Shaping an antibody against a putative polysaccharide deacetylase

The target is a putative polysaccharide deacetylase family protein from Desulfovibrionaceae, or possibly one domain of it: MENGTTTYEGWIYGIGEWQYSKISKLLKSAFPDVSYEYLDDNTGTVWISGPSPMFEEDEDNLLATFDLVADQIIESGKGVLLSKKWDNHGSVELKSYEFGSKTWTQKDFQLGA

The starting binder is an antibody Fv: VH: QVQLVQSGAEVKKPGASVKVSCKASGYGTQYFPMHWVRQAPGQGLEYMGWIRPKYGTTNYAQKFQGRVTMTRDTSISTVYMEVRRLRSDDTAVYYCATKRFHRMVWGQGTLVTVSS VL: DIVMTQSPSSLSASVGDRVTITCRASQNVGSKLHWYQHEPGKAPKLLIYAASNLEGGVTSRFSGSGSGTDFTLTISTLQPEDFATYYCLQTRFPIYTFGGGTKVDIK

The two are predicted to dock like this:
């Protein structure tokens, strides 16, 4: 893991097994730990964790990935991914990505800047 | 896997327009920007702009503003790049490309020759 | 649009030489700088992504360094297949920008 690598941790509820089968390869390419918790035929929960240096280096791919994932979320679904980036000086950049059906929003936290 | 197939070579006269197509295969390609790059004979690579197929949103390099239009037809997973008011110095190989993570996937290139 | 200034525009070198190519950005691009190898008539081939990461399947003779505005591509021991044109590409800003290219010719 390179210095300054952003780490992600979170979950997204409301993704069916069929929808997950379509996005799982993309997610596992981006994150080292992705799992799916089956609930029923129309929904389940995707769990995401680990570093993703490729998304840090390519914001357009991150946003496109989030758009694709959000489009798979059922109407009642929701999720949150938290990102953390430490530098060598102890400063932390925190972001939250809050997901709903066909949408997501971002909130940035300015720590140590 | 993502593959990009472009339309065939074209010969045009100065003042005409050319429209090059790029058909994408692979899941979710409409979510990622499609970039256009050209290379004129003896010249370097020149970035032209991008289109995001899902939304039809575009962004053009300053040199091409006003002469280039990018459009899409999502029903056939195809984007188009049109250059209007062609000049002889628009003779080039035109490439479409898309990123998956850090990698670019390139189309095969389309030679457009502008000659009087 | 930002400007990427690449140096040198061309160079002559022998098999076995160490080659260094530089790229300077007009604005801070962080680590969003990539190196491509290109032969006319073919699609560009990615060598180094995000300043210093070697693309899978690319020989370790290639290495990249730098951040911010100044970047370097190094070929440690030039081989016959390395005679090509090399480009840097910045992807931090929405309009990507290539450097002018560096043609590496056999001496």
């Amino acid at each position: 893991m390179e210095n300054g690598t952003t780490t992600y941790e979170g979950w997204i509820y409301g993704i069916g097994e069929w929808q997950y089968s379509k996005i799982s390869k993309l997610l596992k390419s981006a994150f080292p730990d992705v799992s799916y918790e089956y609930l029923d035929d129309n929904t389940g929960t995707v769990w995401i964790s680990g570093p993703s240096p490729m998304f840090e280096e390519d914001e357009d791919n991150l946003l496109a990935t989030f758009d694709l994932v959000a489009d798979q979320i059922i109407e009642s679904g929701k999720g949150v991914l938290l990102s953390k980036k430490w530098d060598n000086h102890g400063s932390v950049e925190l972001k939250s990505y809050e997901f709903g059906s066909k949408t997501w929003t971002q909130k940035d936290f300015q720590l140590g800047a | 896997q993502v593959q990009l197939v472009q339309s065939g070579a074209e010969v045009k006269k100065p003042g005409a327009s050319v429209k090059v197509s790029c058909k994408a295969s692979g899941y979710g390609t409409q979510y990622f920007p499609m970039h256009w790059v050209r290379q004129a004979p003896g010249q370097g690579l020149e970035y032209m702009g991008w289109i995001r197929p899902k939304y039809g949103t575009t962004n053009y390099a300053q040199k091409f503003q006003g002469r280039v239009t990018m459009t899409r037809d999502t029903s056939i997973s195809t984007v188009y790049m049109e250059v209007r008011r062609l000049r002889s110095d628009d003779t080039a190989v035109y490439y479409c490309a898309t990123k998956r993570f850090h990698r670019m996937v390139w189309g095969q290139g389309t030679l457009v020759t502008v000659s009087s | 649009d930002i400007v990427m200034t690449q140096s040198p525009s061309s160079l002559s070198a022998s098999v076995g030489d160490r080659v260094t190519i530089t790229c300077r950005a007009s604005q801070n691009v962080g680590s969003k700088l990539h190196w491509y190898q290109h032969e006319p008539g073919k699609a560009p081939k990615l060598l180094i992504y995000a300043a210093s990461n070697l693309e899978g399947g690319v020989t370790s003779r290639f290495s990249g360094s730098g951040s911010g505005t100044d970047f370097t591509l190094t070929i440690s021991t030039l081989q016959p297949e390395d005679f090509a044109t090399y480009y840097c590409l910045q992807t931090r800003f929405p309009i990507y920008t290539f450097g002018g290219g560096t043609k590496v010719d056999i001496k």

The site is mostly helical, with hydrophobic side chains such as Leu26, Met54 and Leu68 beside the acidic Glu57, Asp58, Asp60, Asp67 and Asp71. Binder residues carry H: or L: for the heavy or light chain, target residues have no prefix, and numbering runs sequentially along each chain. All structures and binding outcomes here are computed, not measured.

At the start, H:Tyr27, H:Tyr31 and H:Phe32 of CDR-H1 cover the area around Ala64 and Leu68. In CDR-H3, H:Lys99 pairs with Asp58 and H:Phe101 lies against Leu26. Each design adds swaps to the parent sequence, meaning the best one so far, and is compared with it.

For the binder carrying H:M104F/L:Y49R/L:R92K, predicted association is favored over the starting sequence. The framework residue L:Tyr49 has no lasting contact, whereas arginine there rests on Met54 and forms a salt bridge with Glu57. H:His102 also gains contacts with Glu57 and Asp58. The other swapped positions stay off the target, so the new charge pair is the likeliest explanation, though it is not tested alone. All three swaps carry forward.

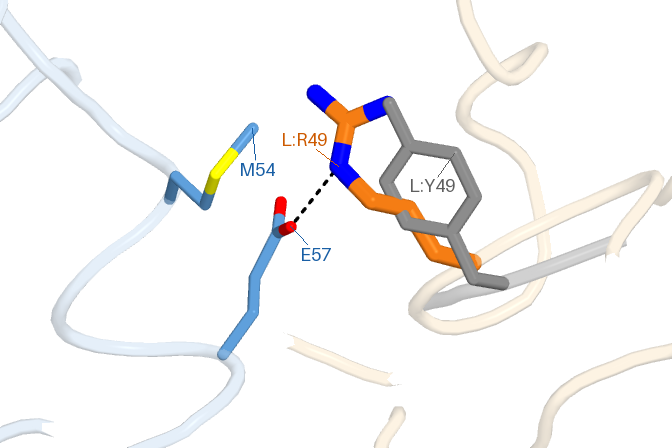
L:Y49R is shown near Met54 and Glu57, with the old side chain gray, the new one orange and target residues blue. In every panel, a dashed line is a polar contact in that particular model; the text counts only contacts that most of the models share.

Bearing H:Y27L/L:K32L, the binder is predicted to bind more strongly. H:Leu27 still lies against Lys22 and Leu68, but gives up the tyrosine's contact with Ile23 and hydrogen bond to Gln72. In CDR-L1, a lysine that only grazes Glu56 becomes a leucine nestled against Glu57. Elsewhere, H:Arg100 reaches Leu26 and H:Phe101 reaches Leu62, while H:Lys54 loses its salt bridge to Asp71. Better packing may outweigh the lost polar contacts. This becomes the parent sequence.

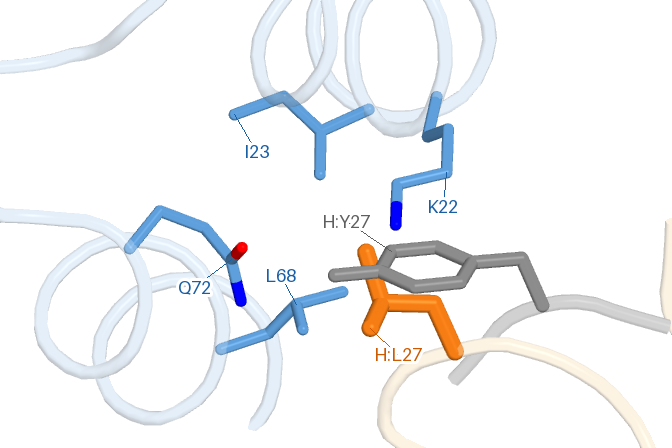
H:Y27L is shown with Lys22, Ile23, Leu68 and Gln72.

The model suggests that H:F32S/L:L32Y/L:T91Y greatly hinders recognition of the target. In the parent, H:Phe32 sits against Leu26, Asn61 and Ala64, a surface that serine is probably too small to cover. The light-chain swaps also put bulky rings near Glu57. The variant cannot be placed reliably on the target, so either explanation is tentative, and the parent stays.

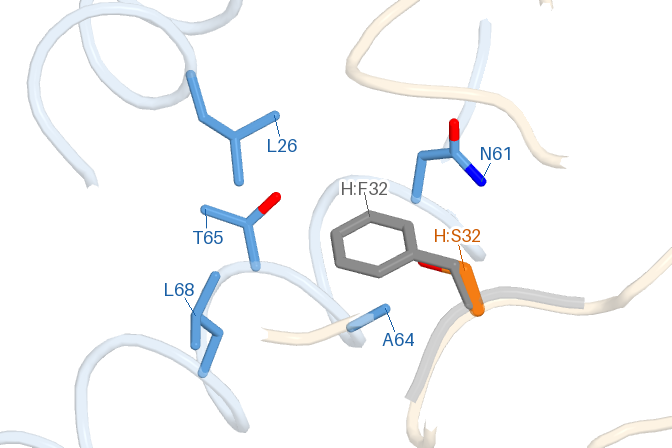
H:F32S is overlaid on the parent's pose beside Leu26, Asn61, Ala64, Thr65 and Leu68.

It would seem that H:Y31G/H:F32Y/L:T91Q leaves predicted affinity far lower. Glycine removes the ring that spans Ala64, Asp67, Leu68 and Asp71, and tyrosine adds a hydroxyl at H:32 that may not fit. L:Thr91, in CDR-L3, only brushes Glu57 to begin with. No dependable pose emerges to tell these effects apart, and the swaps are dropped.

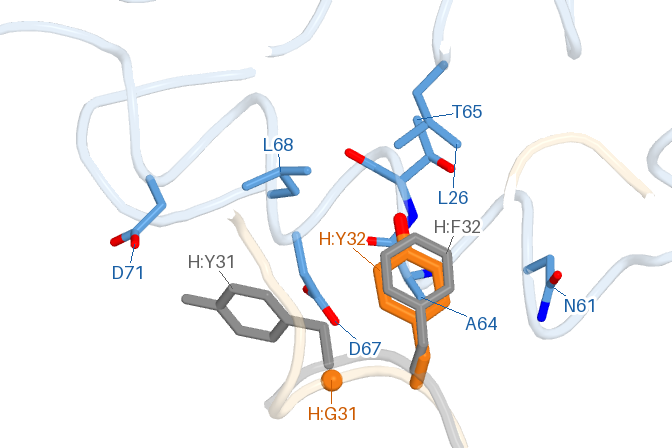
H:F32Y and H:Y31G are overlaid on the parent's pose near Leu26, Asn61, Ala64, Leu68 and Asp71.

If H:L27R/H:F32L/L:Y96I is made, the binder is expected to bind much worse. H:Arg27 loses the leucine's hold on Lys22 and Leu68, perhaps repelled by the lysine. H:Leu32 merely skims Ala64, and L:Ile96 loses a faint contact with Asp60. The binder shifts, bringing H:Pro33 and H:His35 onto Asp60 while CDR-H3 leaves Leu26. Hydrophobicity alone may not replace the flat ring at H:32. The parent is kept.

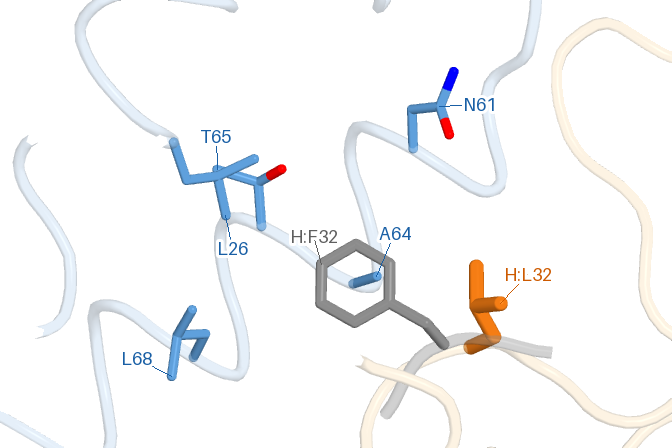
H:F32L is shown with Leu26, Asn61, Ala64, Thr65 and Leu68.

For the binder carrying H:L27Y/L:R49Y, modelled association is strongly disfavored relative to the parent. Both swaps restore starting residues. H:Tyr27 regains its hydrogen bond to Gln72, but L:Tyr49 lets go of Met54 and Glu57, and H:Phe101 loses Met54 and Asp58. This agrees with the earlier gains without showing which position matters more, so the leucine and arginine remain.

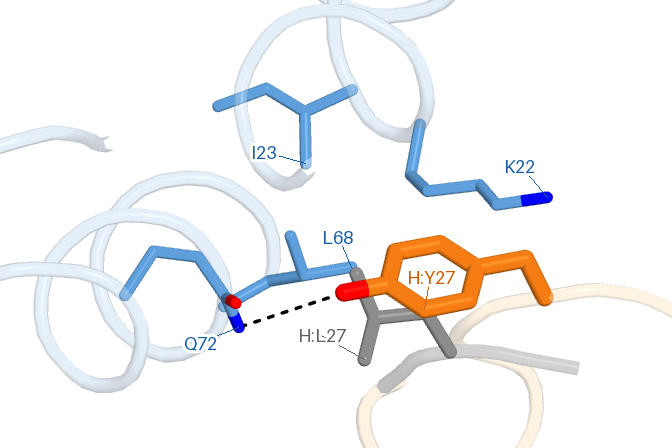
H:L27Y is shown with Lys22, Ile23, Leu68 and Gln72.

Bearing H:Y31H/H:R100Y/H:R103I, the binder is predicted to bind far less strongly. Locally, little changes: H:His31 keeps most of the tyrosine's packing and hydrogen bonds to Asp71, H:Tyr100 still meets Leu26, and H:103 loses only a glancing touch on Ser29. However, H:Lys99 loses its salt bridge to Asp60, and H:Phe32 leaves Asn61. Removing two arginines may also weaken attraction to this acidic site. The design is set aside.

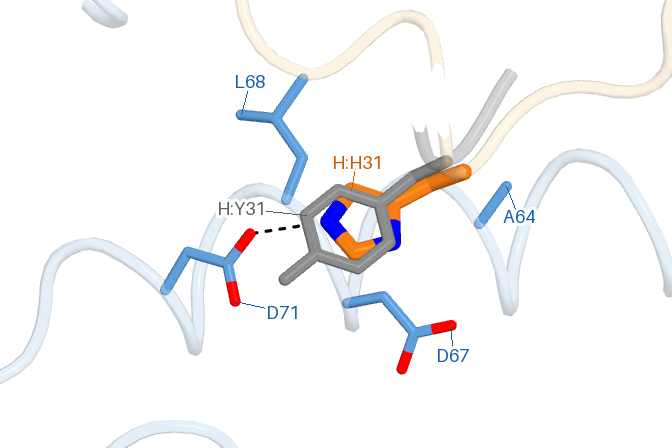
H:Y31H is shown with Ala64, Asp67, Leu68 and Asp71.

The model suggests that H:R52Y/L:N53R/L:Y96K severely hinders recognition. The original residues are only marginally involved, with H:Arg52 and L:Tyr96 near Asp60 and L:Asn53 near Glu57. The variant has no trustworthy pose, and these slight contacts do not explain the drop. Adding positive residues near acids is apparently not enough, and the parent stands.

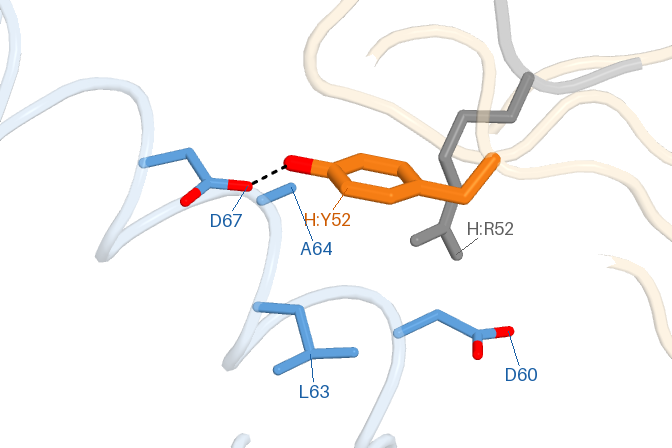
H:R52Y is shown with Asp60, Leu63, Ala64 and Asp67.

It would seem that H:G28F/H:Y31F leaves computed affinity much lower. Where glycine hardly reaches Leu68, H:Phe28 presses against Lys22, Ile23 and Leu68. Yet H:Leu27 loses Leu68, the ring at H:31 loses Ala64, and CDR-H3 gives up the H:Lys99 bridge to Asp60 and the H:Arg100 contact with Leu26. The added bulk may displace its neighbors or bend a loop that relies on glycine's flexibility. Neither swap is kept.

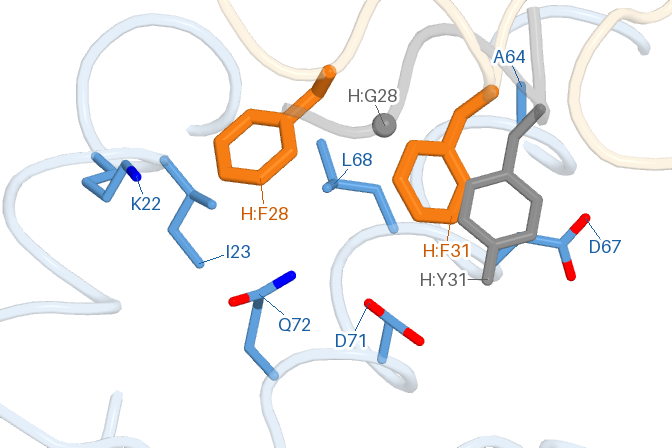
H:Y31F and H:G28F are shown with Lys22, Ile23, Ala64, Asp67, Leu68 and Asp71.

If H:Y31F/L:L32E/L:N53A is made, the binder is expected to bind about equally well. H:Phe31 covers the same residues as the tyrosine, L:Glu32 lies against Glu57 as leucine does despite the like charge, and L:Ala53 sheds only a faint contact there. The hydroxyl at H:31 thus looks dispensable, which points toward H:G28F as the trouble in the previous design. The parent is unchanged.

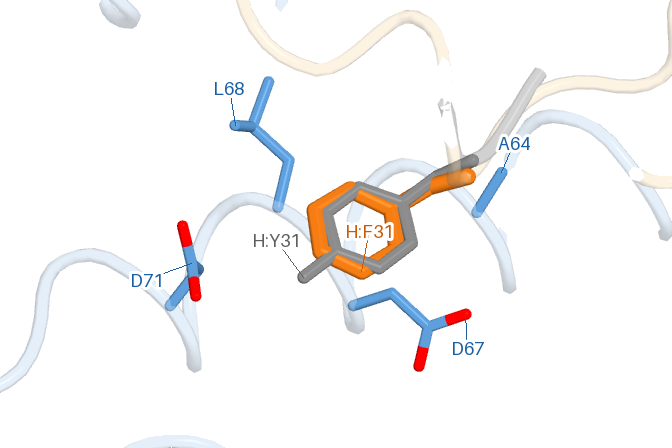
H:Y31F is shown with Ala64, Asp67, Leu68 and Asp71.

For the binder carrying H:K99N/H:H102S/L:Y96R, predicted association is heavily disfavored. H:Lys99 bridges Asp58 and Asp60, whereas the neutral asparagine just grazes Asn61. H:His102 hydrogen bonds to the Glu57 backbone and rests on Asp58, which serine scarcely reaches. L:Arg96 finds no stable partner, and the L:Arg49 salt bridge to Glu57 disappears too. Losing this grip on the acidic stretch plausibly explains the result, and the parent stays.

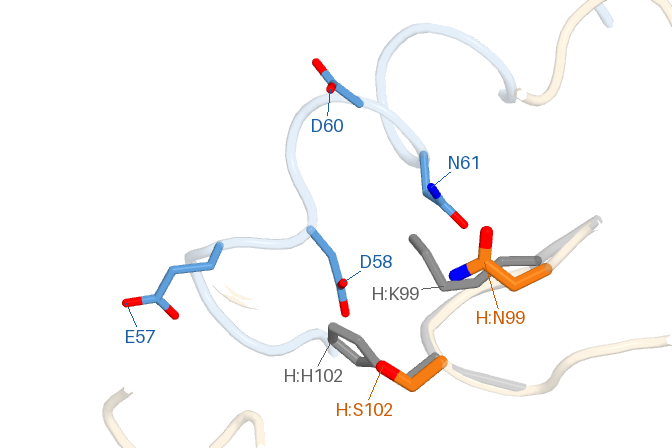
H:H102S and H:K99N are shown with Glu57, Asp58, Asp60 and Asn61.

Bearing H:Y31N/H:R100K/H:F101Y, the binder is predicted to bind much less strongly. In the parent, H:Phe101 is surrounded by Leu26, Ser29, Ala30, Met54, Asp58, Asn61 and Leu62, where an added hydroxyl could be costly to bury. Asparagine also removes the ring at H:31, and lysine replaces the arginine lying on Leu26. Without a reliable pose the cause remains open, and the swaps are discarded.

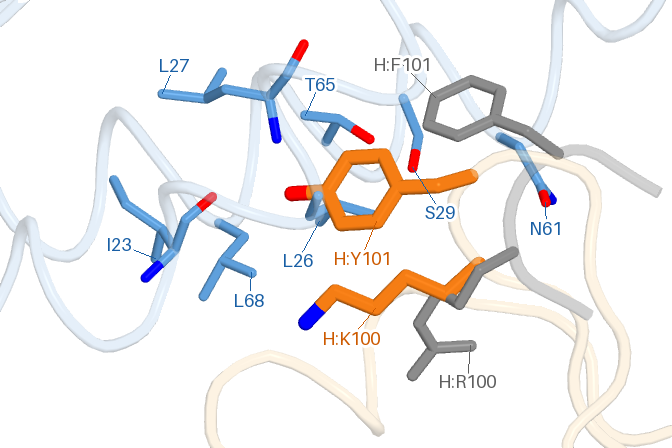
H:F101Y and H:R100K are overlaid on the parent's pose near Ile23, Leu26, Ser29 and Asn61.

The model suggests that H:L27N/H:Y31H/H:K99D sharply hinders recognition. Aspartate puts a negative charge where lysine pairs with Asp58 and Asp60, so repulsion is a reasonable guess. The other swaps make the residues covering Leu68 more polar. The variant's placement is too uncertain to show new contacts, and the parent is retained.

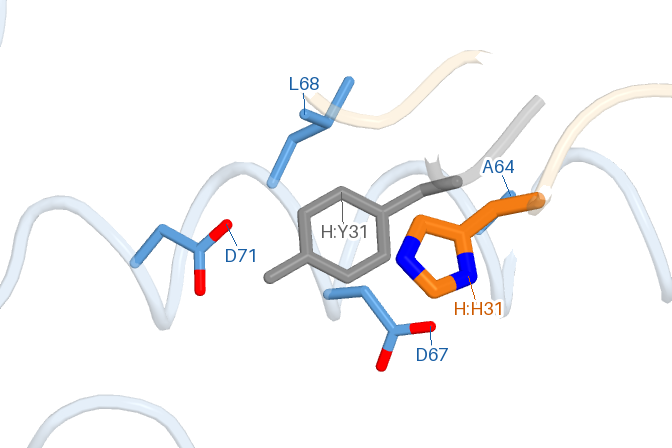
H:Y31H is drawn beside Ala64, Asp67, Leu68 and Asp71.

It would seem that H:Y31H/H:F101L leaves predicted affinity far lower. Leucine is hydrophobic but may underfill the space that H:Phe101 occupies between Leu26, Met54 and Leu62. No convincing pose is found, and every design with histidine at H:31 has fared badly, so the smaller ring over Leu68 could share the blame. Neither swap carries forward.

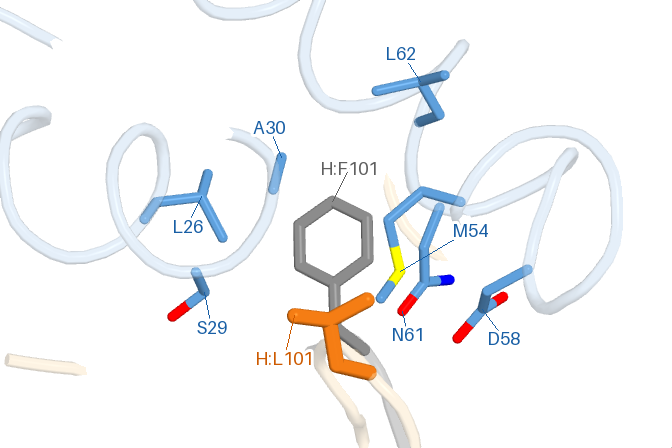
H:F101L is overlaid on the parent's pose among Leu26, Ser29, Ala30, Met54, Asp58, Asn61 and Leu62.

If H:R52H/L:G30N/L:E55A is made, the binder is expected to bind better. In CDR-H2, histidine gives up the arginine's slight touch on Asp60, and neither light-chain position holds the target before or after. H:Leu27 loses Lys22, and H:His102 loses its backbone hydrogen bond to Asp58. The contacts do not explain the gain, though removing L:Glu55 might ease longer-range repulsion. These swaps are kept.

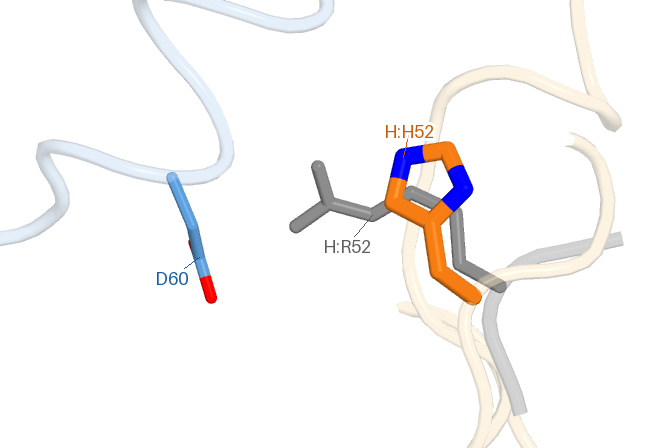
H:R52H is shown with Asp60.

That design is the best overall and is predicted to bind far better than the start. It carries H:Y27L/H:R52H/H:M104F and L:G30N/L:K32L/L:Y49R/L:E55A/L:R92K: VH: QVQLVQSGAEVKKPGASVKVSCKASGLGTQYFPMHWVRQAPGQGLEYMGWIHPKYGTTNYAQKFQGRVTMTRDTSISTVYMEVRRLRSDDTAVYYCATKRFHRFVWGQGTLVTVSS VL: DIVMTQSPSSLSASVGDRVTITCRASQNVNSLLHWYQHEPGKAPKLLIRAASNLAGGVTSRFSGSGSGTDFTLTISTLQPEDFATYYCLQTKFPIYTFGGGTKVDIK

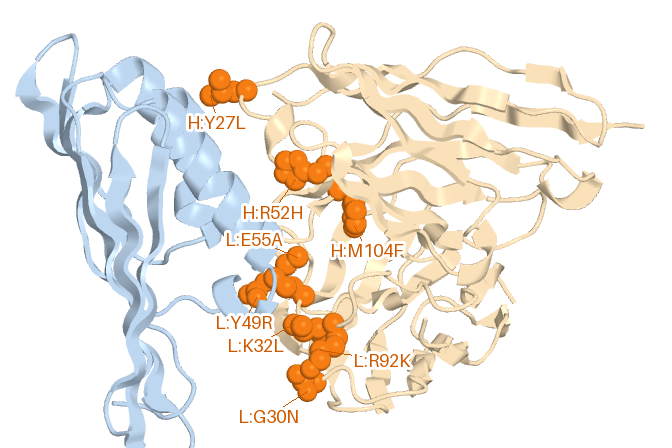
The final complex shows the target in pale blue, the binder in pale orange and side chains that differ from the start as orange spheres.

For this target, the predictions favor aromatic packing flanked by well-placed positive charges. H:Phe101 fills the space around Leu26, Met54 and Leu62, H:Phe32 covers Asn61 and Ala64, and tyrosine or phenylalanine at H:31 lies across Asp67, Leu68 and Asp71. H:Lys99 pairs with Asp58 and Asp60, and L:Arg49 with Glu57. H:Leu27 on Leu68, H:Arg100 on Leu26 and H:His102 on Asp58 support this core, while L:32 appears to accept leucine or glutamate.

The predictions disfavor designs that shrink or hydroxylate the rings at H:32 and H:101, put smaller residues at H:31, add bulk at H:28, or remove the positive charge at H:99 or L:49. Because the swaps come in groups, each preference is an inference, but together they favor keeping the aromatic core and its salt bridges intact while varying the edges with care.